Scientist: Which surface of the target does this minibinder cover?

Colleague: The target is a Dabb family protein from Tenacibaculum maritimum. The binder covers a helix and the loop and strand that follow it, plus a charged patch from earlier in the chain. All structures and binding effects here are computed, not measured.

Scientist: The target sequence is MNHELLEGKIRHIVLFKFKESITTSERNEVIKRFTDLRNTTKNGKKYIHSIEYGNQNSKEGVDKDYEIAFLVTFNSLADRDYYVGKPFLTAPGTFDPQHDAFKNFVGPFLDLENANGGVLVFDYVLKY

The 64-residue starting binder is LREFTPLQFDLFVGGTRFLVANSSDRARLKEKLRLAEGHIKSTKSPDRLAEYKSVYEMVKEKLA

Predicted structure:
Amino acid sequence: MNHELLEGKIRHIVLFKFKESITTSERNEVIKRFTDLRNTTKNGKKYIHSIEYGNQNSKEGVDKDYEIAFLVTFNSLADRDYYVGKPFLTAPGTFDPQHDAFKNFVGPFLDLENANGGVLVFDYVLKY
Amino acid sequence: LREFTPLQFDLFVGGTRFLVANSSDRARLKEKLRLAEGHIKSTKSPDRLAEYKSVYEMVKEKLA
């Protein structure tokens, strides 16, 4: 990865904790649907730079039970805002409907009642 | 029950509607009914109360 080519891009980190009842097949469907979002469009054109993911494997004991991380990279703050959508952008045509549908799909699989909330989102502008 | 953040609330409500529309898994639907009832009892937000009642009735109808 050449960080000079990525400087200024927006990194959007998403961590999930699934409910205990979620099967391996359902977990794999979440991964497939999330990574397939790389093909979604804004004004008819793909706008997501990349989506990467991996399973949590730190042994340091501060993972807060999150199981999996997704890293979405955007070319601009505006593209990130279009992707995130609700509650910040709600008018039809102002946000990505494919990501909105993904949120509705994944919601039942997440352990939202967990003390840590089942989802964590952390965004930054890439500097180095 | 603990009040959700805005994201968690959206995921809970939108996810419950998705489950009702796309699944006949009675155990998961019953869990959603129980959680919606708990949130109805604990929320201090009138706007969220209306949403929780809406999804509660949708799940209840699906399970009928």
């Amino acid at each position: 990865m050449n960080h000079e080519l990525l400087e200024g891009k927006i990194r959007h980190i998403v961590l999930f904790k699934f409910k205990e009842s979620i099967t391996t097949s359902e977990r794999n469907e979440v991964i497939k649907r999330f990574t397939d979002l790389r093909n979604t469009t804004k004004n008819g054109k793909k706008y997501i730079h990349s989506i990467e993911y991996g399973n949590q494997n730190s042994k340091e004991g501060v993972d807060k039970d999150y199981e999996i991380a997704f890293l979405v990279t955007f070319n601009s703050l505006a593209d990130r805002d279009y992707y995130v959508g609700k509650p910040f952008l709600t008018a039809p045509g102002t946000f990505d409907p494919q990501h909105d549908a993904f949120k509705n799909f994944v919601g039942p699989f997440l352990d939202l009642e967990n003390a840590n909330g089942g989802v964590l989102v952390f965004d930054y502008v890439l500097k180095y | 029950l603990r009040e959700f953040t805005p994201l968690q609330f959206d995921l809970f409500v939108g996810g419950t509607r998705f489950l009702v529309a796309n699944s006949s898994d009675r155990a998961r639907l019953k869990e959603k009914l129980r959680l919606a009832e708990g949130h109805i009892k604990s929320t201090k937000s009138p706007d969220r109360l209306a949403e929780y009642k809406s999804v509660y009735e949708m799940v209840k109808e699906k399970l009928a």

The first candidate is F4L/G14N/F18S/E31Y. Binder Phe4, in the opening loop, rests on target Leu112 and Glu113. In helix 1, Gly14 grazes target Asn104, and Phe18 lies against Asn104 and Phe105. Glu31, in helix 2, forms a salt bridge with target Lys19. What happens?

Colleague: It comes out far behind the start in the prediction, with no reliable placement on the target. Removing two aromatic rings and a charge pair may cost too much, but no edit can be singled out.

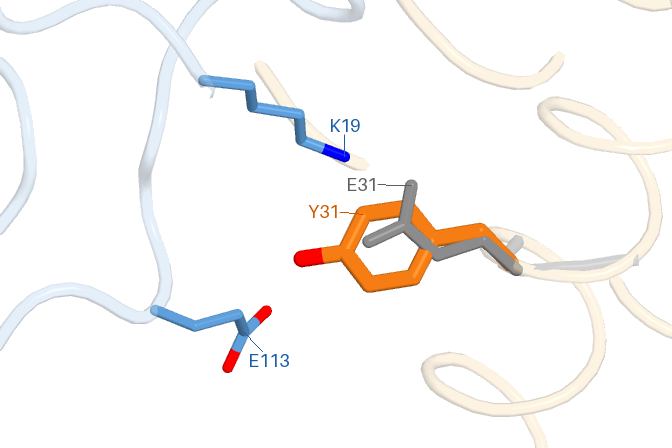
E31Y laid onto the starting pose near target Lys19 and Glu113, with the old side chain gray, the new one orange and target residues blue. Dashes in these pictures mark polar contacts in a single prediction; the text counts only contacts that most of the models share.

Scientist: What about D47E, in helix 3, where the aspartate has no lasting target contact?

Colleague: The prediction is essentially unchanged. Glutamate makes no steady contact either, so the start remains the current lead.

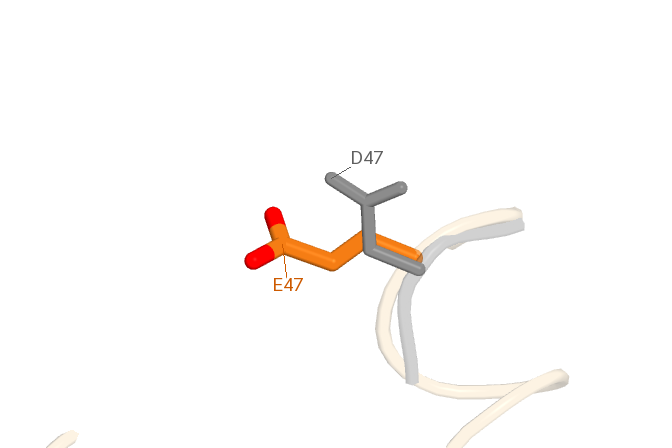
D47E, with no target residue close enough to draw.

Scientist: L35E replaces a helix 2 leucine that leans on target Glu113. How does it fare?

Colleague: It comes out ahead in the prediction and becomes the current lead. Binder Glu35 forms a salt bridge with target Lys19, and binder Glu31 now also packs against that lysine. The attraction probably outweighs repulsion from nearby target Glu113.

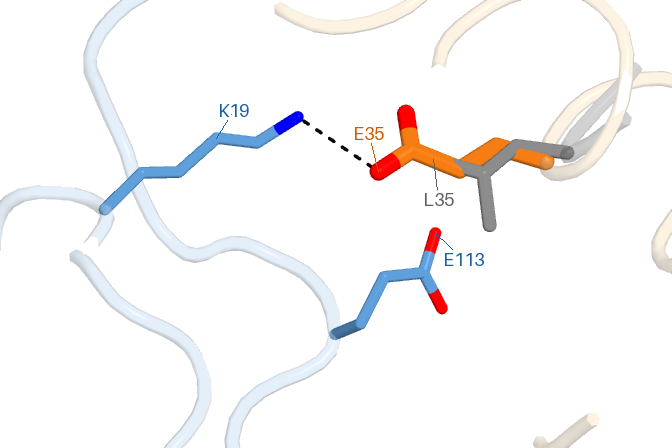
L35E with target Lys19 and Glu113.

Scientist: Next is F4Y/F18Y/K32H/E35L. The two phenylalanines cover target Leu112, Glu113, Asn104 and Phe105. Binder Lys32, in helix 2, touches target Pro108 and sits near the like-charged Lys19, the partner of binder Glu35.

Colleague: The modelled interaction gets stronger, and this becomes the current lead, with Leu35 back against target Glu113. Both tyrosines keep the ring contacts, and Tyr4 adds a hydrogen bond to Glu113, while binder His39 loses its own. His32 stays on target Pro108 and hydrogen-bonds to Lys19. New bonds and relieved repulsion plausibly help, though the credit belongs to the set.

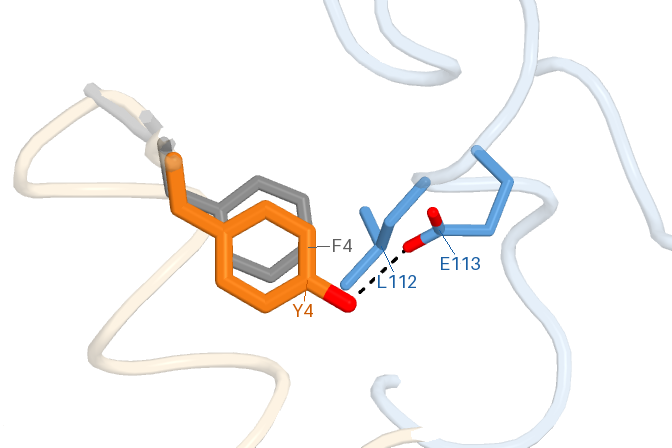
F4Y with target Leu112 and Glu113.

Scientist: And Y4I alone, replacing the tyrosine that lies on target Leu112 and bonds to Glu113?

Colleague: That is computed to be unfavorable. Isoleucine holds no steady contact, suggesting that a short, branched side chain cannot span this target loop as the ring does.

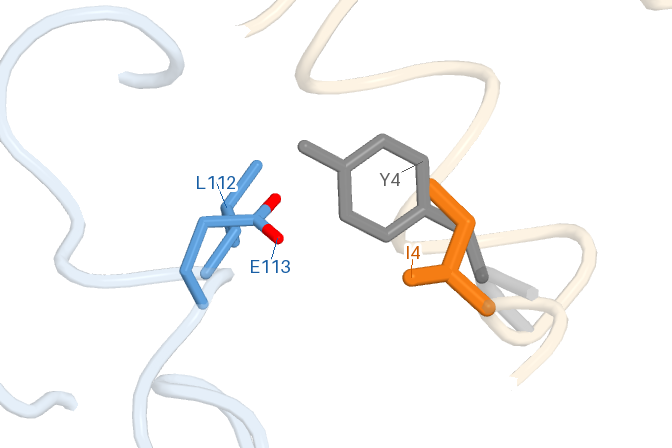
Y4I with target Leu112 and Glu113.

Scientist: D10Q/L11G/Y18M/L19F is all in helix 1. Asp10 now pairs with target Lys86, and Leu11 nestles among target Lys103, Gly107, Leu112 and Val119. Tyr18 covers target Asn104 and Phe105, and Leu19 meets target Pro108.

Colleague: The modelled interaction gets much weaker. Gln10 hydrogen-bonds to target Asp100, Lys103 and Asn104, and Met18 and Phe19 keep the old partners, but Gly11 only skims the surface. Binder His32 also loses its bond to target Lys19. The new polar contacts probably cannot replace the leucine's packing and the salt bridge.

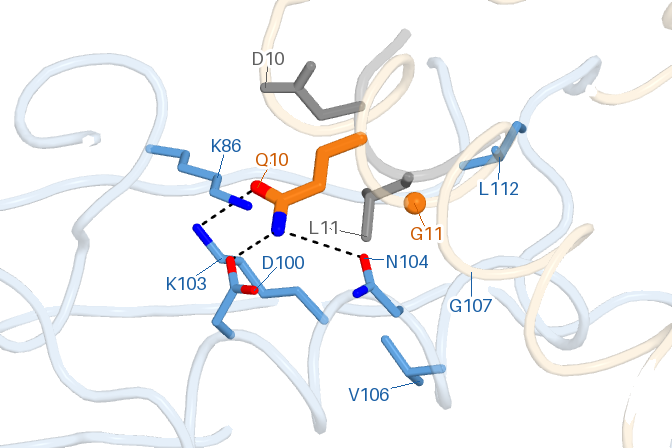
L11G and D10Q with target residues including Lys86, Asp100, Lys103 and Asn104.

Scientist: How about Y4R/F12K/G14K/R28H? Tyr4 holds target Leu112 and Glu113, while Phe12 and Gly14 in helix 1 brush target Leu112 and Asn104, respectively. Arg28, in helix 2, pairs with target Glu26 and bonds to the Ser21 backbone.

Colleague: It falls far behind in the prediction, without a dependable pose, so contacts cannot explain it. Added positive charge near a lysine-bearing surface is one possible cause.

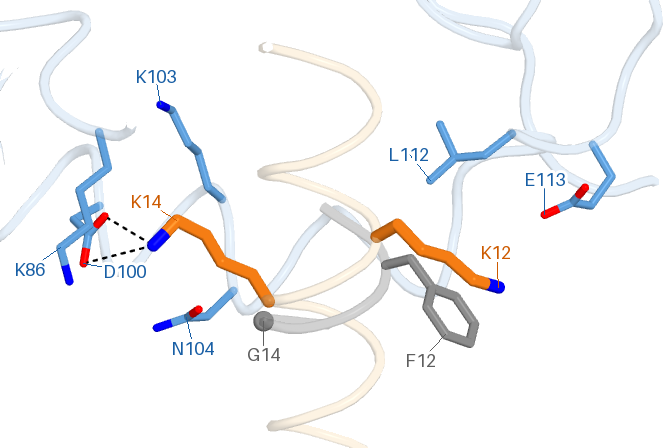
G14K and F12K with target residues including Lys103, Asn104 and Leu112.

Scientist: L11W/G14N/R28N/H32E changes the nestled leucine, the glycine by target Asn104, the arginine on target Glu26 and the histidine on target Lys19. What follows?

Colleague: It is computed to be strongly unfavorable, and the binder shifts. Trp11 reaches target Phe16 and Leu110, Asn14 meets target Asn104, and Glu32 pairs with target Lys19. Binder Glu31 loses that lysine, and Asn28 holds nothing steadily. Extra bulk on helix 1 may force the shift.

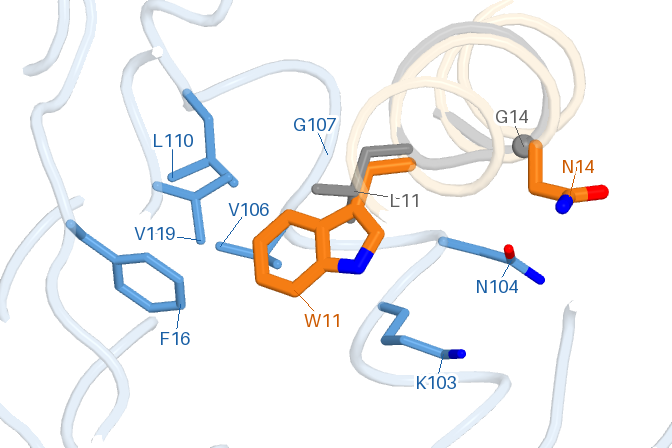
L11W and G14N with target residues including Phe16, Asn104, Leu110 and Val119.

Scientist: What does H39R do? That helix 2 histidine now only grazes target Glu113.

Colleague: It comes out about level in the prediction and is not kept. Arginine forms a salt bridge with Glu113, but binder Asp25 and Arg28 end up near like charges on the target, perhaps cancelling the gain.

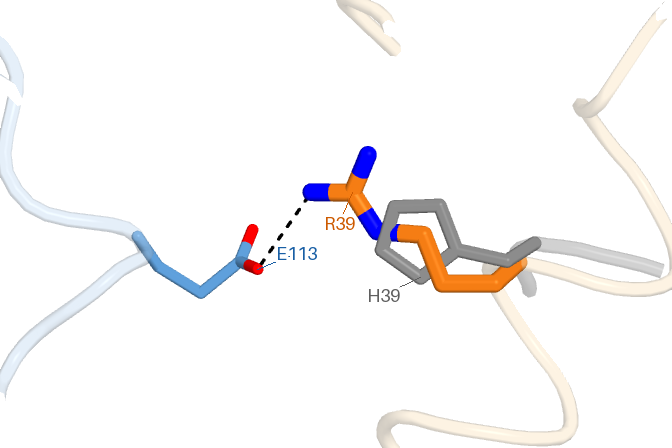
H39R with target Glu113.

Scientist: Then there is Y4K/G15V/E31D/L35K. Tyr4 and Leu35 both touch target Glu113, Glu31 pairs with target Lys19, and Gly15 in helix 1 lightly meets target Asn104, Gly107 and Pro108.

Colleague: This candidate lands far behind in the prediction, with no trustworthy pose. Valine might crowd the target helix, and aspartate has less reach than glutamate, but the causes cannot be separated.

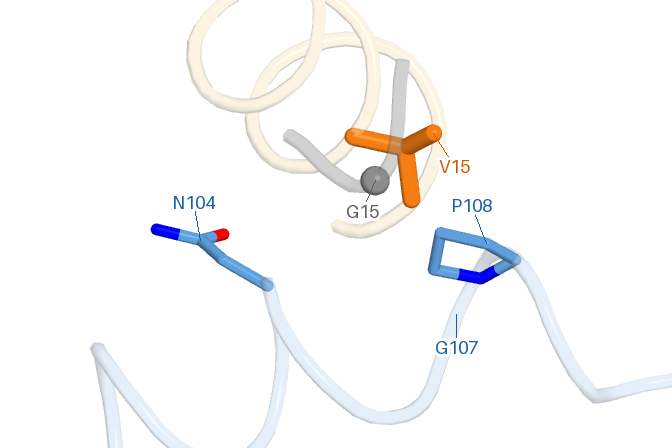
G15V with target Asn104, Gly107 and Pro108.

Scientist: And R2L/Y4I/L7K/D10W? Arg2, near Tyr4 in the binder's loop, bonds to the backbone of target Glu113 and Asn114. In helix 1, Leu7 rests on target Val119 and Asp10 pairs with target Lys86.

Colleague: The modelled interaction weakens sharply. Lys7 lies against target Val119 and Val121, but the other three new residues make no lasting contact. Y4I is already computed to be unfavorable alone, and losing the backbone bonds and salt bridge probably compounds it.

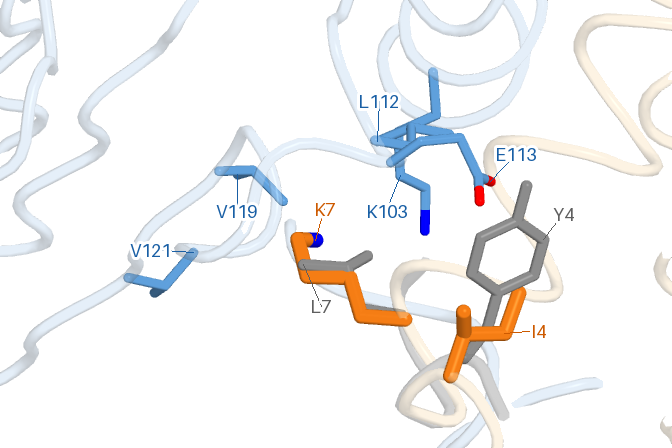
L7K and Y4I with target residues including Leu112, Glu113, Val119 and Val121.

Scientist: Does V55I matter? That helix 3 valine has no stable target partner.

Colleague: It is computed to be about neutral and is not adopted. Isoleucine finds no partner either, which likely explains it.

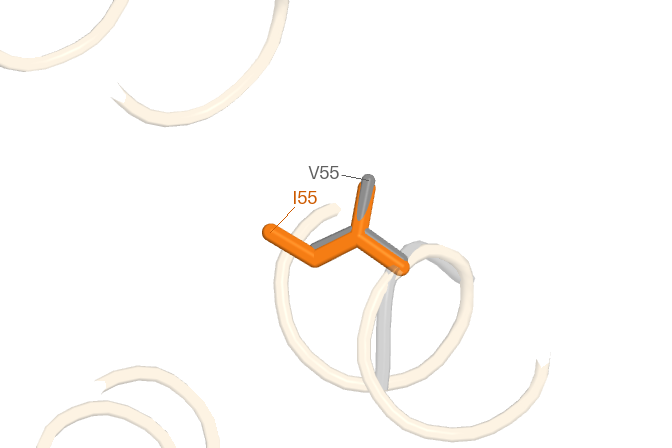
V55I, with no target residue near enough to show.

Scientist: And E37D, at a helix 2 position without steady target contact?

Colleague: The prediction hardly moves, so the current lead stands. Aspartate keeps the charge and likewise stays off the target.

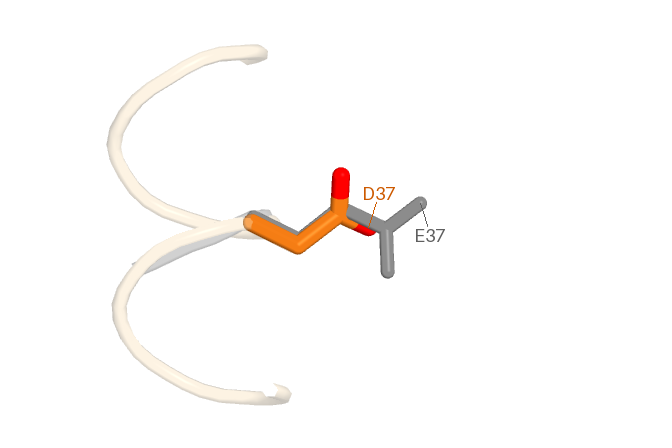
E37D, with no target residue within drawing range.

Scientist: Consider Y4L/L11M/Y18H/H32Q. It replaces the tyrosines on the target's loop and helix, the leucine packed between those elements, and the histidine on target Lys19 and Pro108.

Colleague: It comes out behind in the prediction. His18 and Gln32 preserve the old contacts, but Leu4 retains only target Leu112, and Met11 touches target Gly107 and Leu110 while giving up Lys103, Leu112 and Val119. A poorer fit at binder positions 4 and 11 is a reasonable guess.

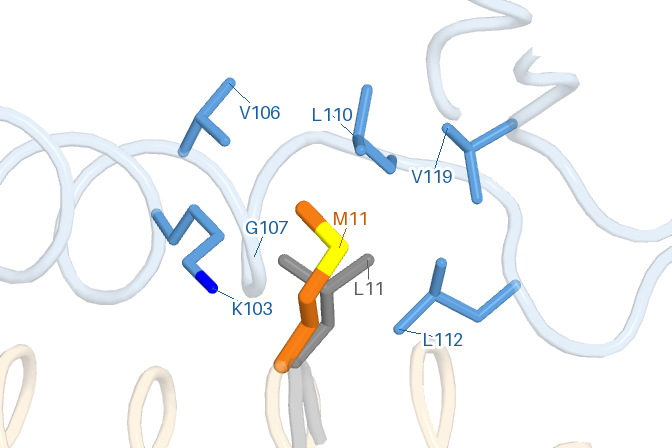
L11M with target residues including Gly107, Leu110, Leu112 and Val119.

Scientist: What of L1N/L11S/Y18M/R28Y? Leu1, at the binder's tip, brushes target Glu113. Leu11 sits against target Leu112 and its neighbors, Tyr18 on target Asn104 and Phe105, and Arg28 on target Ser21 and Glu26.

Colleague: The set is computed to be highly unfavorable, and no convincing pose emerges. A small polar serine seems ill suited to the leucine's nonpolar site, though the other edits may contribute.

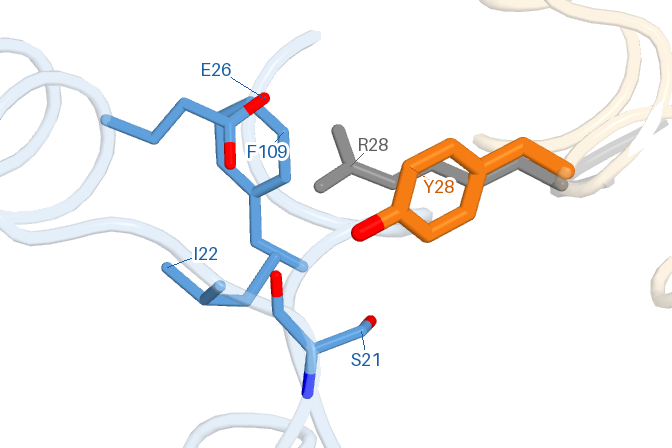
R28Y laid onto the earlier design's pose, with target Ser21, Ile22, Glu26 and Phe109.

Scientist: Y4F/D10F/Y18F/H32Q takes the hydroxyls off the tyrosines at target Glu113 and Phe105, and replaces the partners of target Lys86 and Lys19. Where does it land?

Colleague: Far behind in the prediction. Both rings still pack, but the hydrogen bond from position 4 is gone. Phe10 touches target Lys86 and Lys103 without a salt bridge, Gln32 keeps target Lys19 but not Pro108, and binder Leu11 loses target Gly107. These losses may add up.

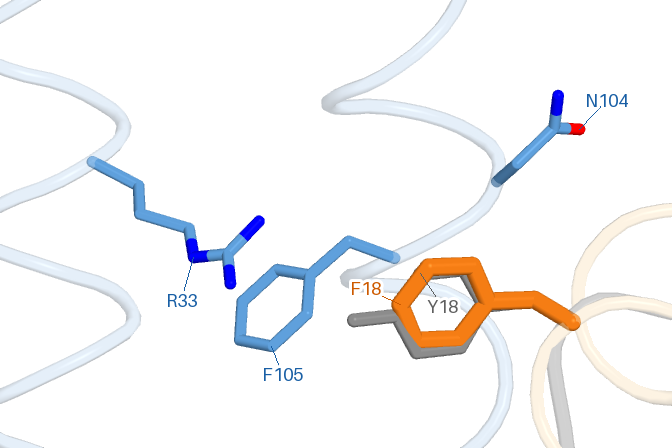
Y18F with target Arg33, Asn104 and Phe105.

Scientist: How does R28K compare, given the arginine's hold on target Glu26 and the Ser21 backbone?

Colleague: The modelled interaction is about as strong, and arginine stays. Lysine keeps the salt bridge and trades the backbone bond for contact with target Phe109, so positive charge may be the main requirement.

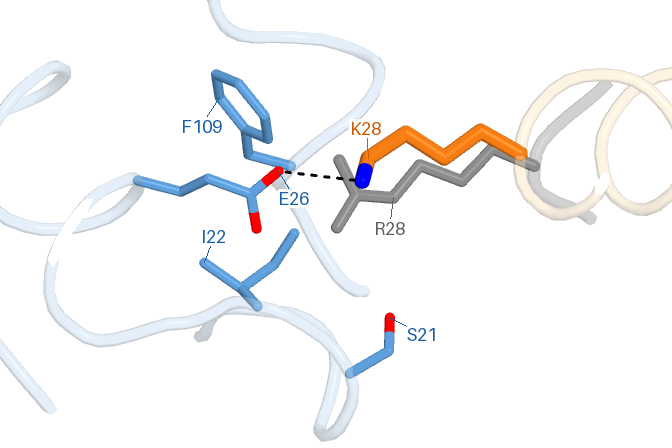
R28K with target Ser21, Ile22, Glu26 and Phe109.

Scientist: And G14A, adding a methyl group where helix 1 just grazes target Asn104?

Colleague: The modelled interaction gets weaker. Alanine packs against Asn104, so the contacts offer no clear explanation. Perhaps even a methyl group hinders the close approach of the two helices.

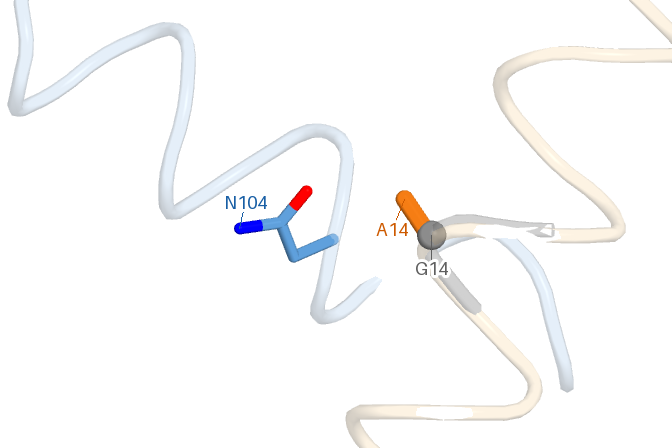
G14A with target Asn104.

Scientist: Which design is best overall?

Colleague: The fourth candidate, which differs from the start by F4Y/F18Y/K32H. It comes out far ahead of the start in the prediction, with a confidently modelled interface.

Its sequence is LREYTPLQFDLFVGGTRYLVANSSDRARLKEHLRLAEGHIKSTKSPDRLAEYKSVYEMVKEKLA

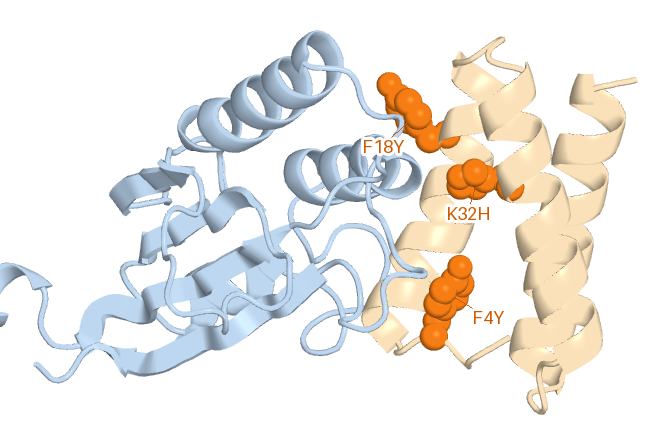
The final complex, with the target pale blue, the binder pale orange and the side chains changed from the start as orange spheres.

Scientist: So what does this target want from a binder?

Colleague: In the binder's loop, the predictions favor tyrosine at position 4, packing on target Leu112 and bonding to Glu113, with binder Arg2 holding the nearby target backbone. On helix 1, they favor glycine at 14, leucine at 11, an acid at 10 for target Lys86, and an aromatic ring at 18 over target Asn104 and Phe105. On helix 2, they favor a positive side chain at 28 for target Glu26, and acidic or hydrogen-bonding partners for target Lys19, such as binder Glu31 and His32. The preferences at 2, 10, 11, 18, 31 and 32 rest on combined edits and are less certain.

The predictions argue against isoleucine at 4 and added bulk at 14, and more tentatively against greatly shrinking or enlarging Leu11 or adding positive charge along the loop and helix 1. Conservative edits away from the interface bring no computed gain, and an extra contact does not guarantee one.